The target is the bacterial acyl-CoA thioesterase YciA.

Target sequence: MAADTPTGDLMLRTLAMPADTNPSGDIFGGWLLSQMDVGGSLLAAEYSRGRVATVAVESMKFHLPVYVGDVLCCYASMNRVGRTSMTVDVQAWVLRAGDQERGRLLVTEGLFTYVALDADGRPRPAKD

Starting minibinder sequence: NPLVEEIKREIPGLSLTVEDDGKGYAVIRARKYDKDGNLIYMKVYLPISPDKENFEAQLDSILNFIAGFVRRF

Computed backbone of the complex, before any changes:
């Protein structure tokens, strides 16, 4: 059933590898956060047509573990746009290794806030 | 958690706490002001697990991500 589907644009699809696991076989949460940050930053950079920097992460709740061989799919959508800032809703979904016909499962979701930067690295308006 | 204290020693001006919210999560908060006075902020909820080794490994992984992030400021 397609009762739950990702929202936003697919920004990143990556395979979870053994080097990213803890001894219990779960993928490290820090790795997951870094992937979501990359995914969110790509949307923010696209929107603002330039460099961005992450300045806040909030509401990261880990609903399900990620295992080796899972395909991580990060979806991003604009939540809020301020003068220089962009808050992006990033959803991390997985396709489980060995059970990909089951569809995507929501692993975690968070709000990542980015600031658009000028050539000197100072905040600039996110839109022209 | 000894990694929390290590990170705080390495990064001046960082506020970093890990607290049980009483609802099954460890809440990890990081706050730091950059040189221009802008707040850099992170809050992460990590499920508390009876598997202590797994929980501590996940916590340390998140703490290292936070340290790498705030070190840029």
């Amino acid at each position: 059933m397609a009762a739950d589907t990702p929202t936003g644009d697919l920004m990143l699809r990556t395979l979870a590898m053994p080097a990213d696991t803890n001894p219990s076989g779960d993928i490290f949460g820090g790795w997951l956060l870094s992937q979501m940050d990359v995914g969110g930053s790509l949307l923010a950079a696209e929107y603002s047509r330039g460099r961005v920097a992450t300045v806040a992460v909030e509401s990261m709740k880990f609903h399900l573990p990620v295992y080796v061989g899972d395909v991580l799919c990060c979806y991003a959508s604009m939540n809020r746009v301020g003068r220089t800032s962009m808050t992006v809703d990033v959803q991390a979904w997985v396709l489980r290794a060995g059970d990909q016909e089951r569809g995507r499962l929501l692993v975690t979701e968070g709000l990542f806030t980015y600031v658009a930067l000028d050539a000197d690295g100072r905040p600039r308006p996110a839109k022209d | 958690n000894p990694l929390v204290e290590e990170i705080k020693r390495e990064i001046p001006g960082l506020s970093l706490t890990v607290e049980d919210d009483g609802k099954g999560y460890a809440v990890i908060r990081a706050r730091k002001y950059d040189k221009d006075g802008n707040l850099i902020y992170m809050k992460v909820y990590l499920p508390i697990s009876p598997d202590k080794e797994n929980f501590e490994a996940q916590l340390d992984s998140i703490l290292n991500f936070i340290a790498g992030f705030v070190r840029r400021f």

None of these binders was made or tested, so every structure and binding effect described here is a prediction.

## Round 1: M42F

The first variant carried M42F and was predicted to bind less well than the starting design, which remained the running best. Met42, on the binder's third strand, rested against the target's Val57, and phenylalanine did too. Elsewhere, binder Ser61 gained a hydrogen bond to the backbone of target Gly29, while binder Phe69 lost touch with target Val55. A rigid ring may fit here less comfortably than flexible methionine.

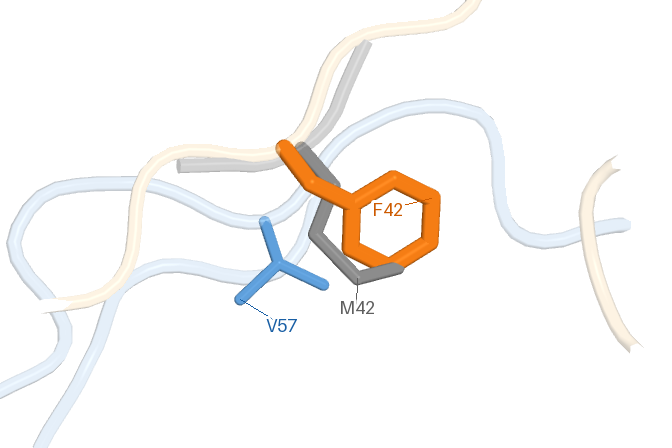
M42F beside target Val57, with the old side chain in gray, the new one in orange and the target in blue. Here and below, any dashes link polar atoms that lie close in one sampled model; some don't hold up in repeat predictions, and the text doesn't count them.

## Round 2: F65M

F65M left the predicted hold on the target far looser than that of the running best. Phe65, on the binder's second helix, had lain against Leu33 and Ser34 of a target helix. With methionine, the complex could not be modelled reliably. Both residues are hydrophobic, which suggests that this spot also needs the breadth or stiffness of a ring.

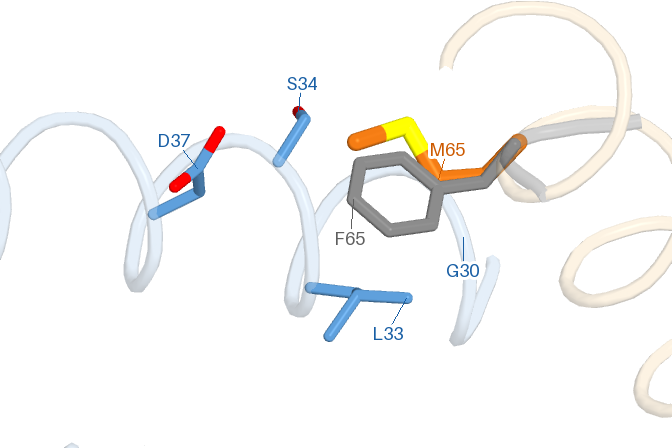
F65M with target Gly30, Leu33, Ser34 and Asp37.

## Round 3: M42R/A57M

Grafting M42R/A57M onto the running best greatly loosened its predicted grip. Binder Met42 had touched target Val57, and binder Ala57, on the second helix, had touched target Asn22. The variant had no dependable binding geometry. A charge beside a hydrophobic valine could be responsible, as could a long side chain replacing a tiny one, but the two effects cannot be separated here.

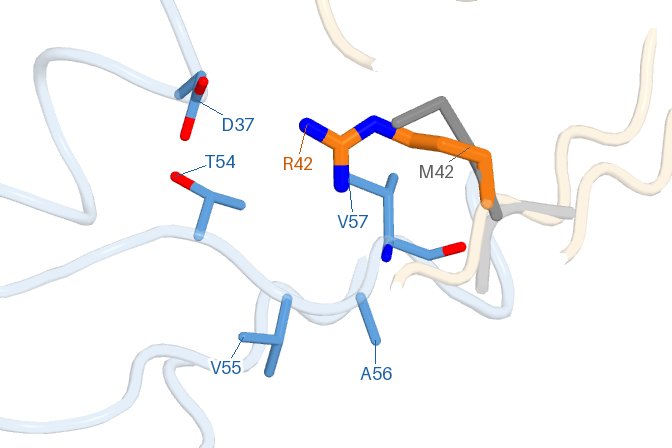
M42R with target Asp37, Thr54, Val55, Ala56 and Val57.

## Round 4: I40V

With I40V, the binder was predicted to outperform the running best, and the mutation was carried forward. Position 40, on the third strand, leaned against target Val55 both before and after. The new contact appeared next door, where binder Tyr41 formed a hydrogen bond to target Glu58. Valine keeps isoleucine's strand-friendly branching with one carbon fewer, so it may have let the strand settle more snugly.

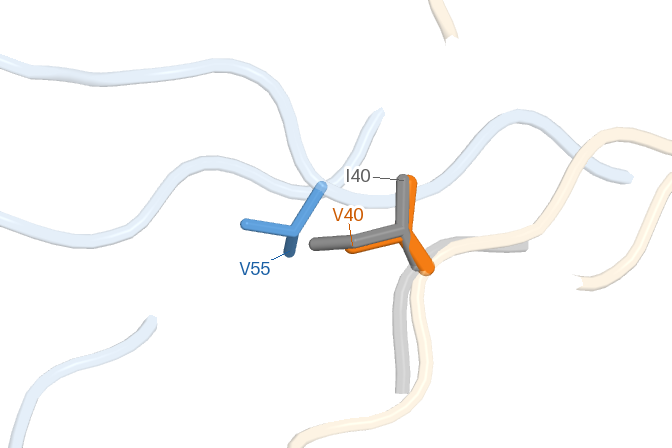
I40V beside target Val55.

## Round 5: Y41F/V70A

Y41F/V70A left the modelled hold about where it was, and the I40V design remained the running best. Without the tyrosine hydroxyl, binder Phe41 lost the hydrogen bond to target Glu58. It still lay against target Ala56 and Glu58 and kept its backbone hydrogen bonds with Val55 and Val57. Position 70, on the binder's second helix, had no lasting target contact as either valine or alanine.

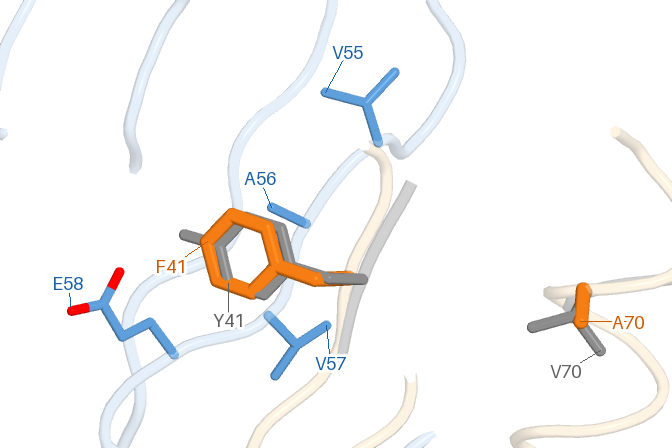
Y41F/V70A with target Val55, Ala56, Val57 and Glu58.

## Round 6: V40L

Putting V40L into the running best weakened its computed grip. Leucine only grazed target Val55, where valine had sat firmly, and binder Tyr41 lost both its contact with target Ala56 and its hydrogen bond to Glu58. Leucine branches farther from the backbone than valine does. Together with the isoleucine comparison, this suggests that position 40 favors a compact side chain.

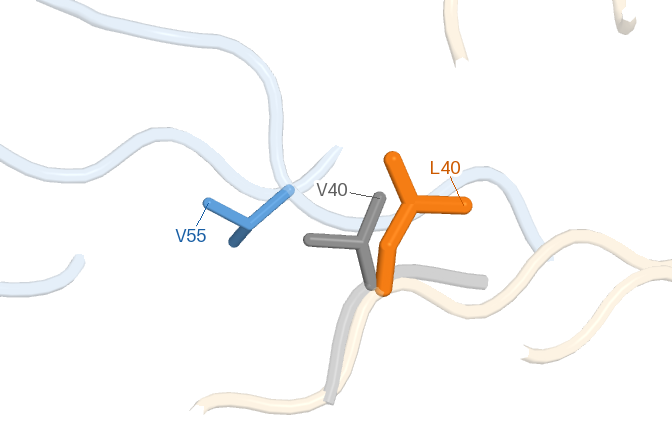
V40L beside target Val55.

## Round 7: N54D/R72E

The binder carrying N54D/R72E fell far short of the running best in predicted binding. Asn54, on the second helix, had touched target Ser24 and hydrogen-bonded to Asp26. Aspartate bonded to target Asn22 instead and put a negative charge close to that of Asp26. Farther along the binder helix, Glu72 gave up the faint contact that Arg72 had made with target Asp37.

Binder Tyr45 also lost its backbone bond with target Phe62, and binder Ala57 its contact with Asn22, although binder Ser61 gained a bond to target Gly29. Charge repulsion is a plausible cause, but neither mutation was tried alone.

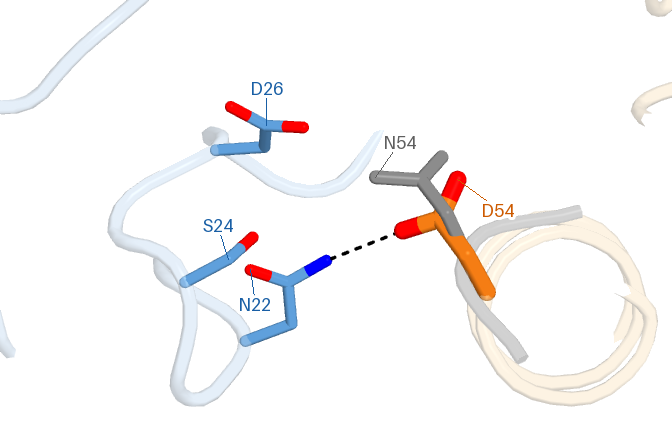
N54D with target Asn22, Ser24 and Asp26.

## Round 8: Y41F

Y41F on its own left the predicted hold essentially unchanged, and it was not kept. As in round 5, binder Phe41 preserved the backbone pairing with target Val55 and Val57 and the contacts with Ala56 and Glu58, losing only the hydrogen bond to Glu58. That bond therefore seems to be worth little, and it probably does not explain the gain from I40V.

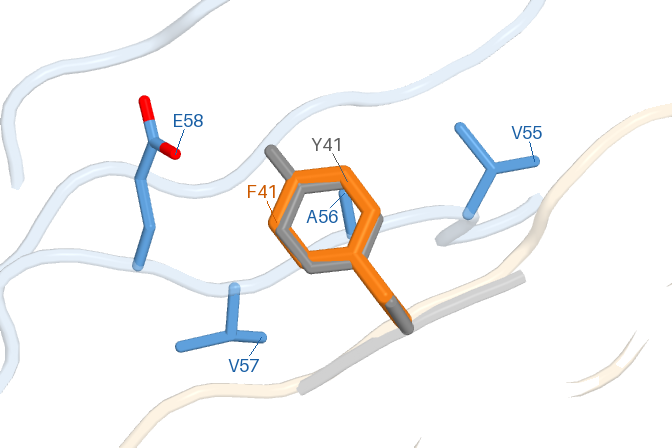
Y41F with target Val55, Ala56, Val57 and Glu58.

## Round 9: D36E/F73L

Adding D36E/F73L to the running best loosened its expected grip. Both positions lie in binder loops. Glu36 just reached target Arg122, where aspartate had made no stable contact, while Leu73 lost phenylalanine's light touch on target Thr54.

Farther away, binder Val44 traded target Phe62 for Leu33, binder Tyr45 lost its backbone bond with Phe62, and binder Ser61 gained a bond to target Gly29. The losses around Phe62 may matter most, though they cannot be assigned to either mutation.

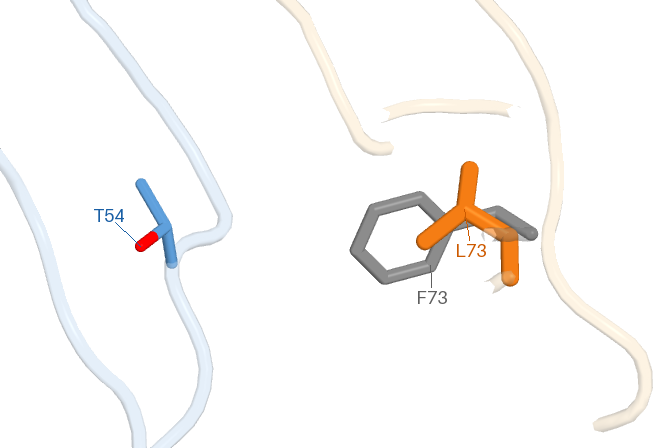
F73L beside target Thr54.

## Round 10: F65M

F65M came up again, now in the binder with Val40, and was predicted to underperform the running best by a wide margin. Once more, removing the ring that lay against target Leu33 and Ser34 left no trustworthy model of the complex. The improvement on the binder's strand apparently could not make up for this change to its helix.

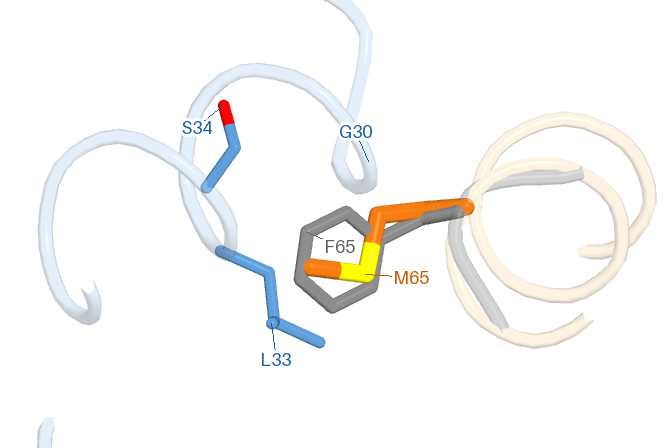
F65M with target Gly30, Leu33 and Ser34.

## Round 11: M42Y

M42Y made the computed hold much looser than that of the running best. Binder Met42 had rested on target Val57, but the tyrosine variant could not be placed on the target with confidence. Phenylalanine had already been unfavorable here. Tyrosine may add to the awkwardness of a ring by bringing a polar hydroxyl into a hydrophobic contact.

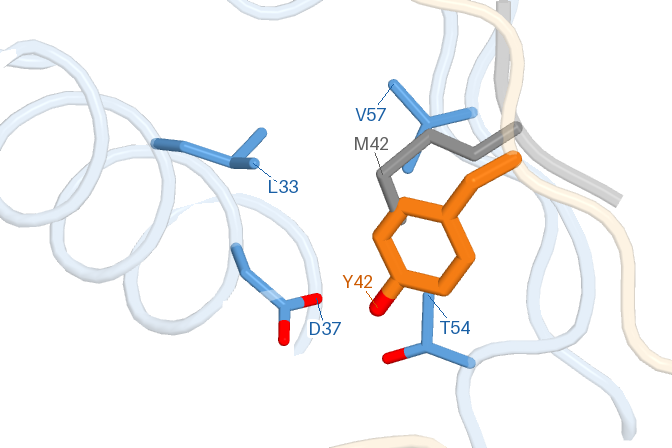
M42Y with target Leu33, Asp37, Thr54 and Val57.

## Round 12: K43Q

Grafting K43Q onto the running best reduced its predicted grip. Lysine and glutamine at this third-strand position made the same backbone hydrogen bonding with target Val57, so the contacts do not explain the result. One possibility is that lysine's positive charge offered a longer-range attraction to target Glu58.

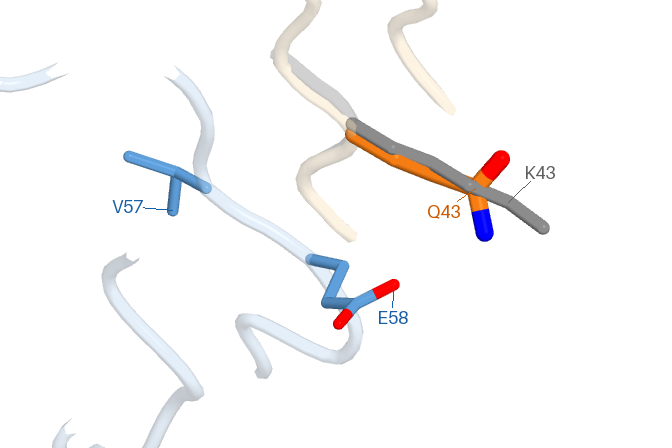
K43Q with target Val57 and Glu58.

## Round 13: I62E

The binder with I62E was expected to bind far more weakly than the running best. Ile62, on the second helix, had nestled among target Gly29, Leu33 and Phe62, and with glutamate no convincing bound arrangement emerged. Burying a carboxylate in this nonpolar patch would probably strip away its water without supplying a partner for the charge.

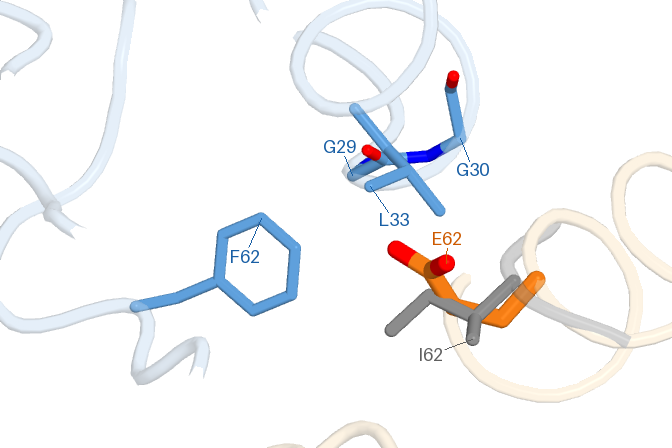
I62E with target Gly29, Gly30, Leu33 and Phe62.

## Round 14: N54H

N54H left the modelled hold looser than that of the running best. Binder His54 kept asparagine's contact with target Ser24 and its hydrogen bond to Asp26, and also pressed against Asp26. Nothing in those contacts accounts for the drop. Taken with the aspartate variant, it hints that this target loop prefers a small, neutral amide.

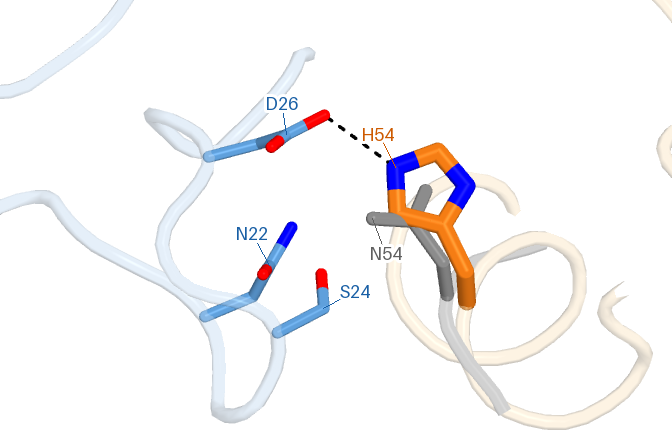
N54H with target Asn22, Ser24 and Asp26.

## Round 15: S61I

Introducing S61I into the running best sharply weakened its predicted grip. Ser61, on the binder's second helix, had sat against target Phe28 and hydrogen-bonded to the backbone of Gly30. The isoleucine variant gave no reliable complex. Its side chain cannot make that bond and is probably too bulky for such a close approach to the target's backbone.

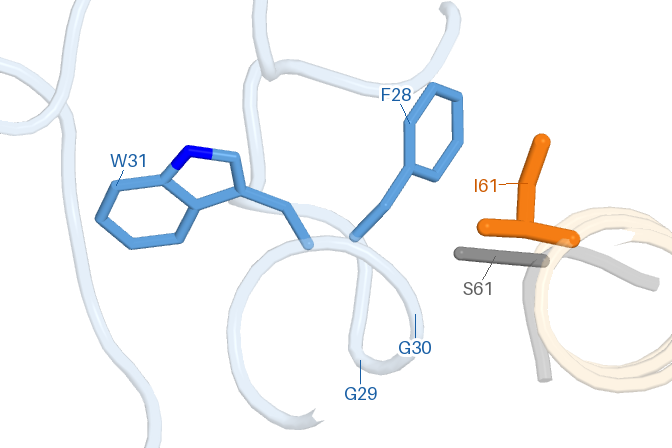
S61I with target Phe28, Gly29, Gly30 and Trp31.

## Round 16: F65N

Carrying F65N, the binder trailed far behind the running best in computed binding. Asn65 touched target Gly30 and Leu33 and hydrogen-bonded to the Gly30 backbone. However, phenylalanine's contact with target Ser34 was gone, and binder Ile62 no longer reached Leu33. As with methionine, the likely problem was the missing ring, whose broad surface a new hydrogen bond did not replace.

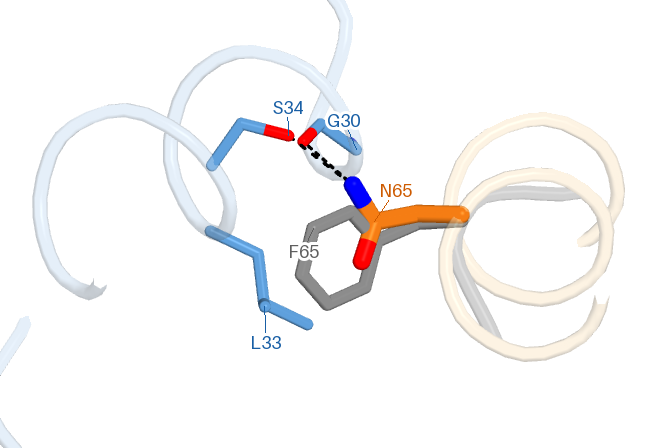
F65N with target Gly30, Leu33 and Ser34.

## Round 17: Y41F/F69W

Y41F/F69W left the predicted hold far tighter, and both mutations joined I40V in the running best. On the second helix, Phe69 had lain against target Thr54 and Val55. Trp69 kept the Val55 contact and hydrogen-bonded to the backbone of Thr54, something tryptophan's ring NH makes possible. Binder Phe41 retained its backbone pairing and its contact with target Ala56 but let go of Glu58. Binder Ser61 gained a bond to the backbone of target Gly29, while binder Ile62 lost contact with target Leu33.

Because Y41F alone had been neutral in the same background, the gain most likely came from F69W, which added a hydrogen bond while keeping an aromatic surface.

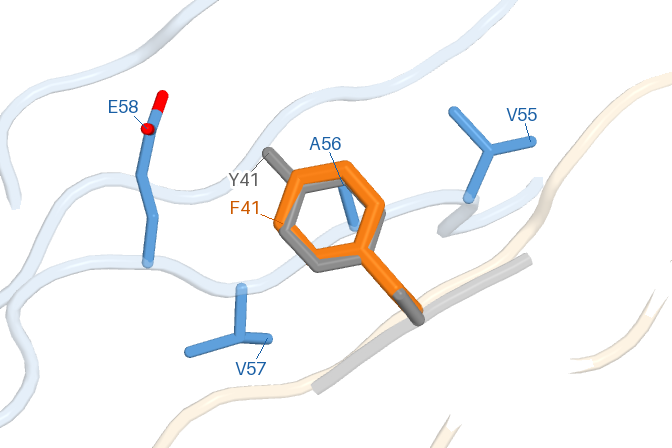
Y41F with target Val55, Ala56, Val57 and Glu58.

## Round 18: M42F/V44M

Grafting M42F/V44M onto the new running best loosened its modelled grip, and the pair was dropped. Both third-strand residues reached farther: Phe42 touched target Leu33 as well as Val57, and Met44 touched target Met60 as well as Phe62. Binder Phe41, Leu46 and Ile62 picked up contacts with target Glu58, Phe62 and Leu33, respectively, while binder Ser61 lost its bond to Gly29.

Broader contact thus did not mean better predicted binding. M42F had been unfavorable alone and may have been so again, but the effect of V44M is unknown.

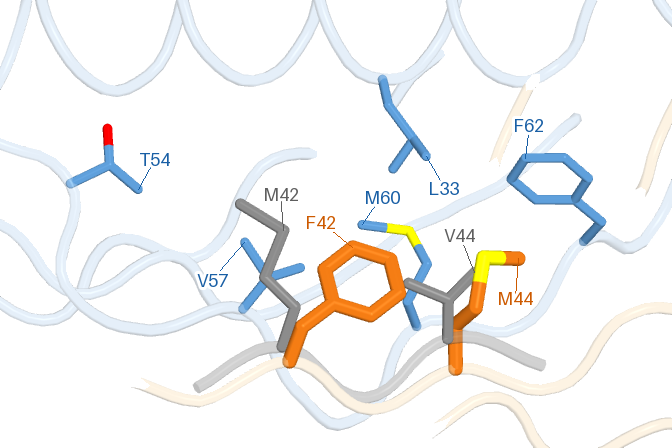
M42F/V44M with target Leu33, Thr54, Val57, Met60 and Phe62.

## The final design

The best design overall came from round 17. It carried I40V/Y41F/F69W and was predicted to bind far better than the starting design, with a confidently modelled interface.

Final sequence: NPLVEEIKREIPGLSLTVEDDGKGYAVIRARKYDKDGNLVFMKVYLPISPDKENFEAQLDSILNFIAGWVRRF

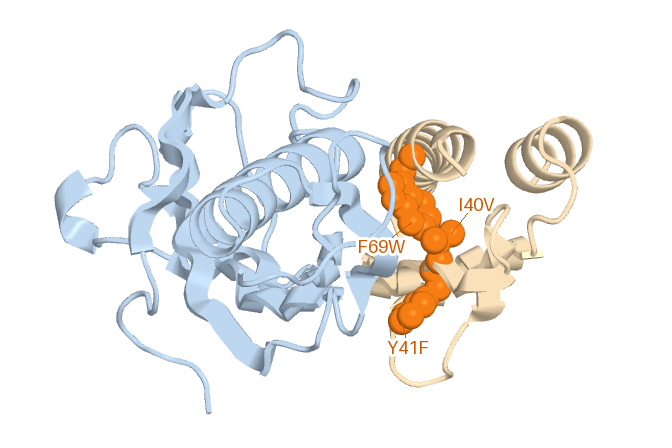
The whole final complex, with the target in pale blue, the binder in pale orange and the side chains changed by I40V/Y41F/F69W as orange spheres.

## What YciA wants from a binder

The predictions favor a binder that meets YciA with a strand and a helix. On the strand, binder positions 41, 43 and 45 pair backbone to backbone with target Val55, Val57, Met60 and Phe62. The preferred side chains are a compact valine at 40, a flexible methionine at 42 and lysine over glutamine at 43, while either tyrosine or phenylalanine serves at 41. Binder Val44 and Pro47 supply hydrophobic contact with target Phe62.

On the helix, the models favor polar residues facing the target's Asn22 to Gly30 stretch: a neutral asparagine at 54 and a small serine at 61. Binder Gln58 also bonds to the target backbone there, though it was never varied. Farther along, they favor hydrophobic isoleucine at 62, phenylalanine at 65 against the target helix, and tryptophan at 69, which both covers target Val55 and bonds to the Thr54 backbone.

The changes to avoid, by these predictions, are leucine at binder position 40, aromatic rings at 42, histidine and probably a negative charge at 54, hydrophobic bulk at 61, a negative charge at 62 and loss of the ring at 65.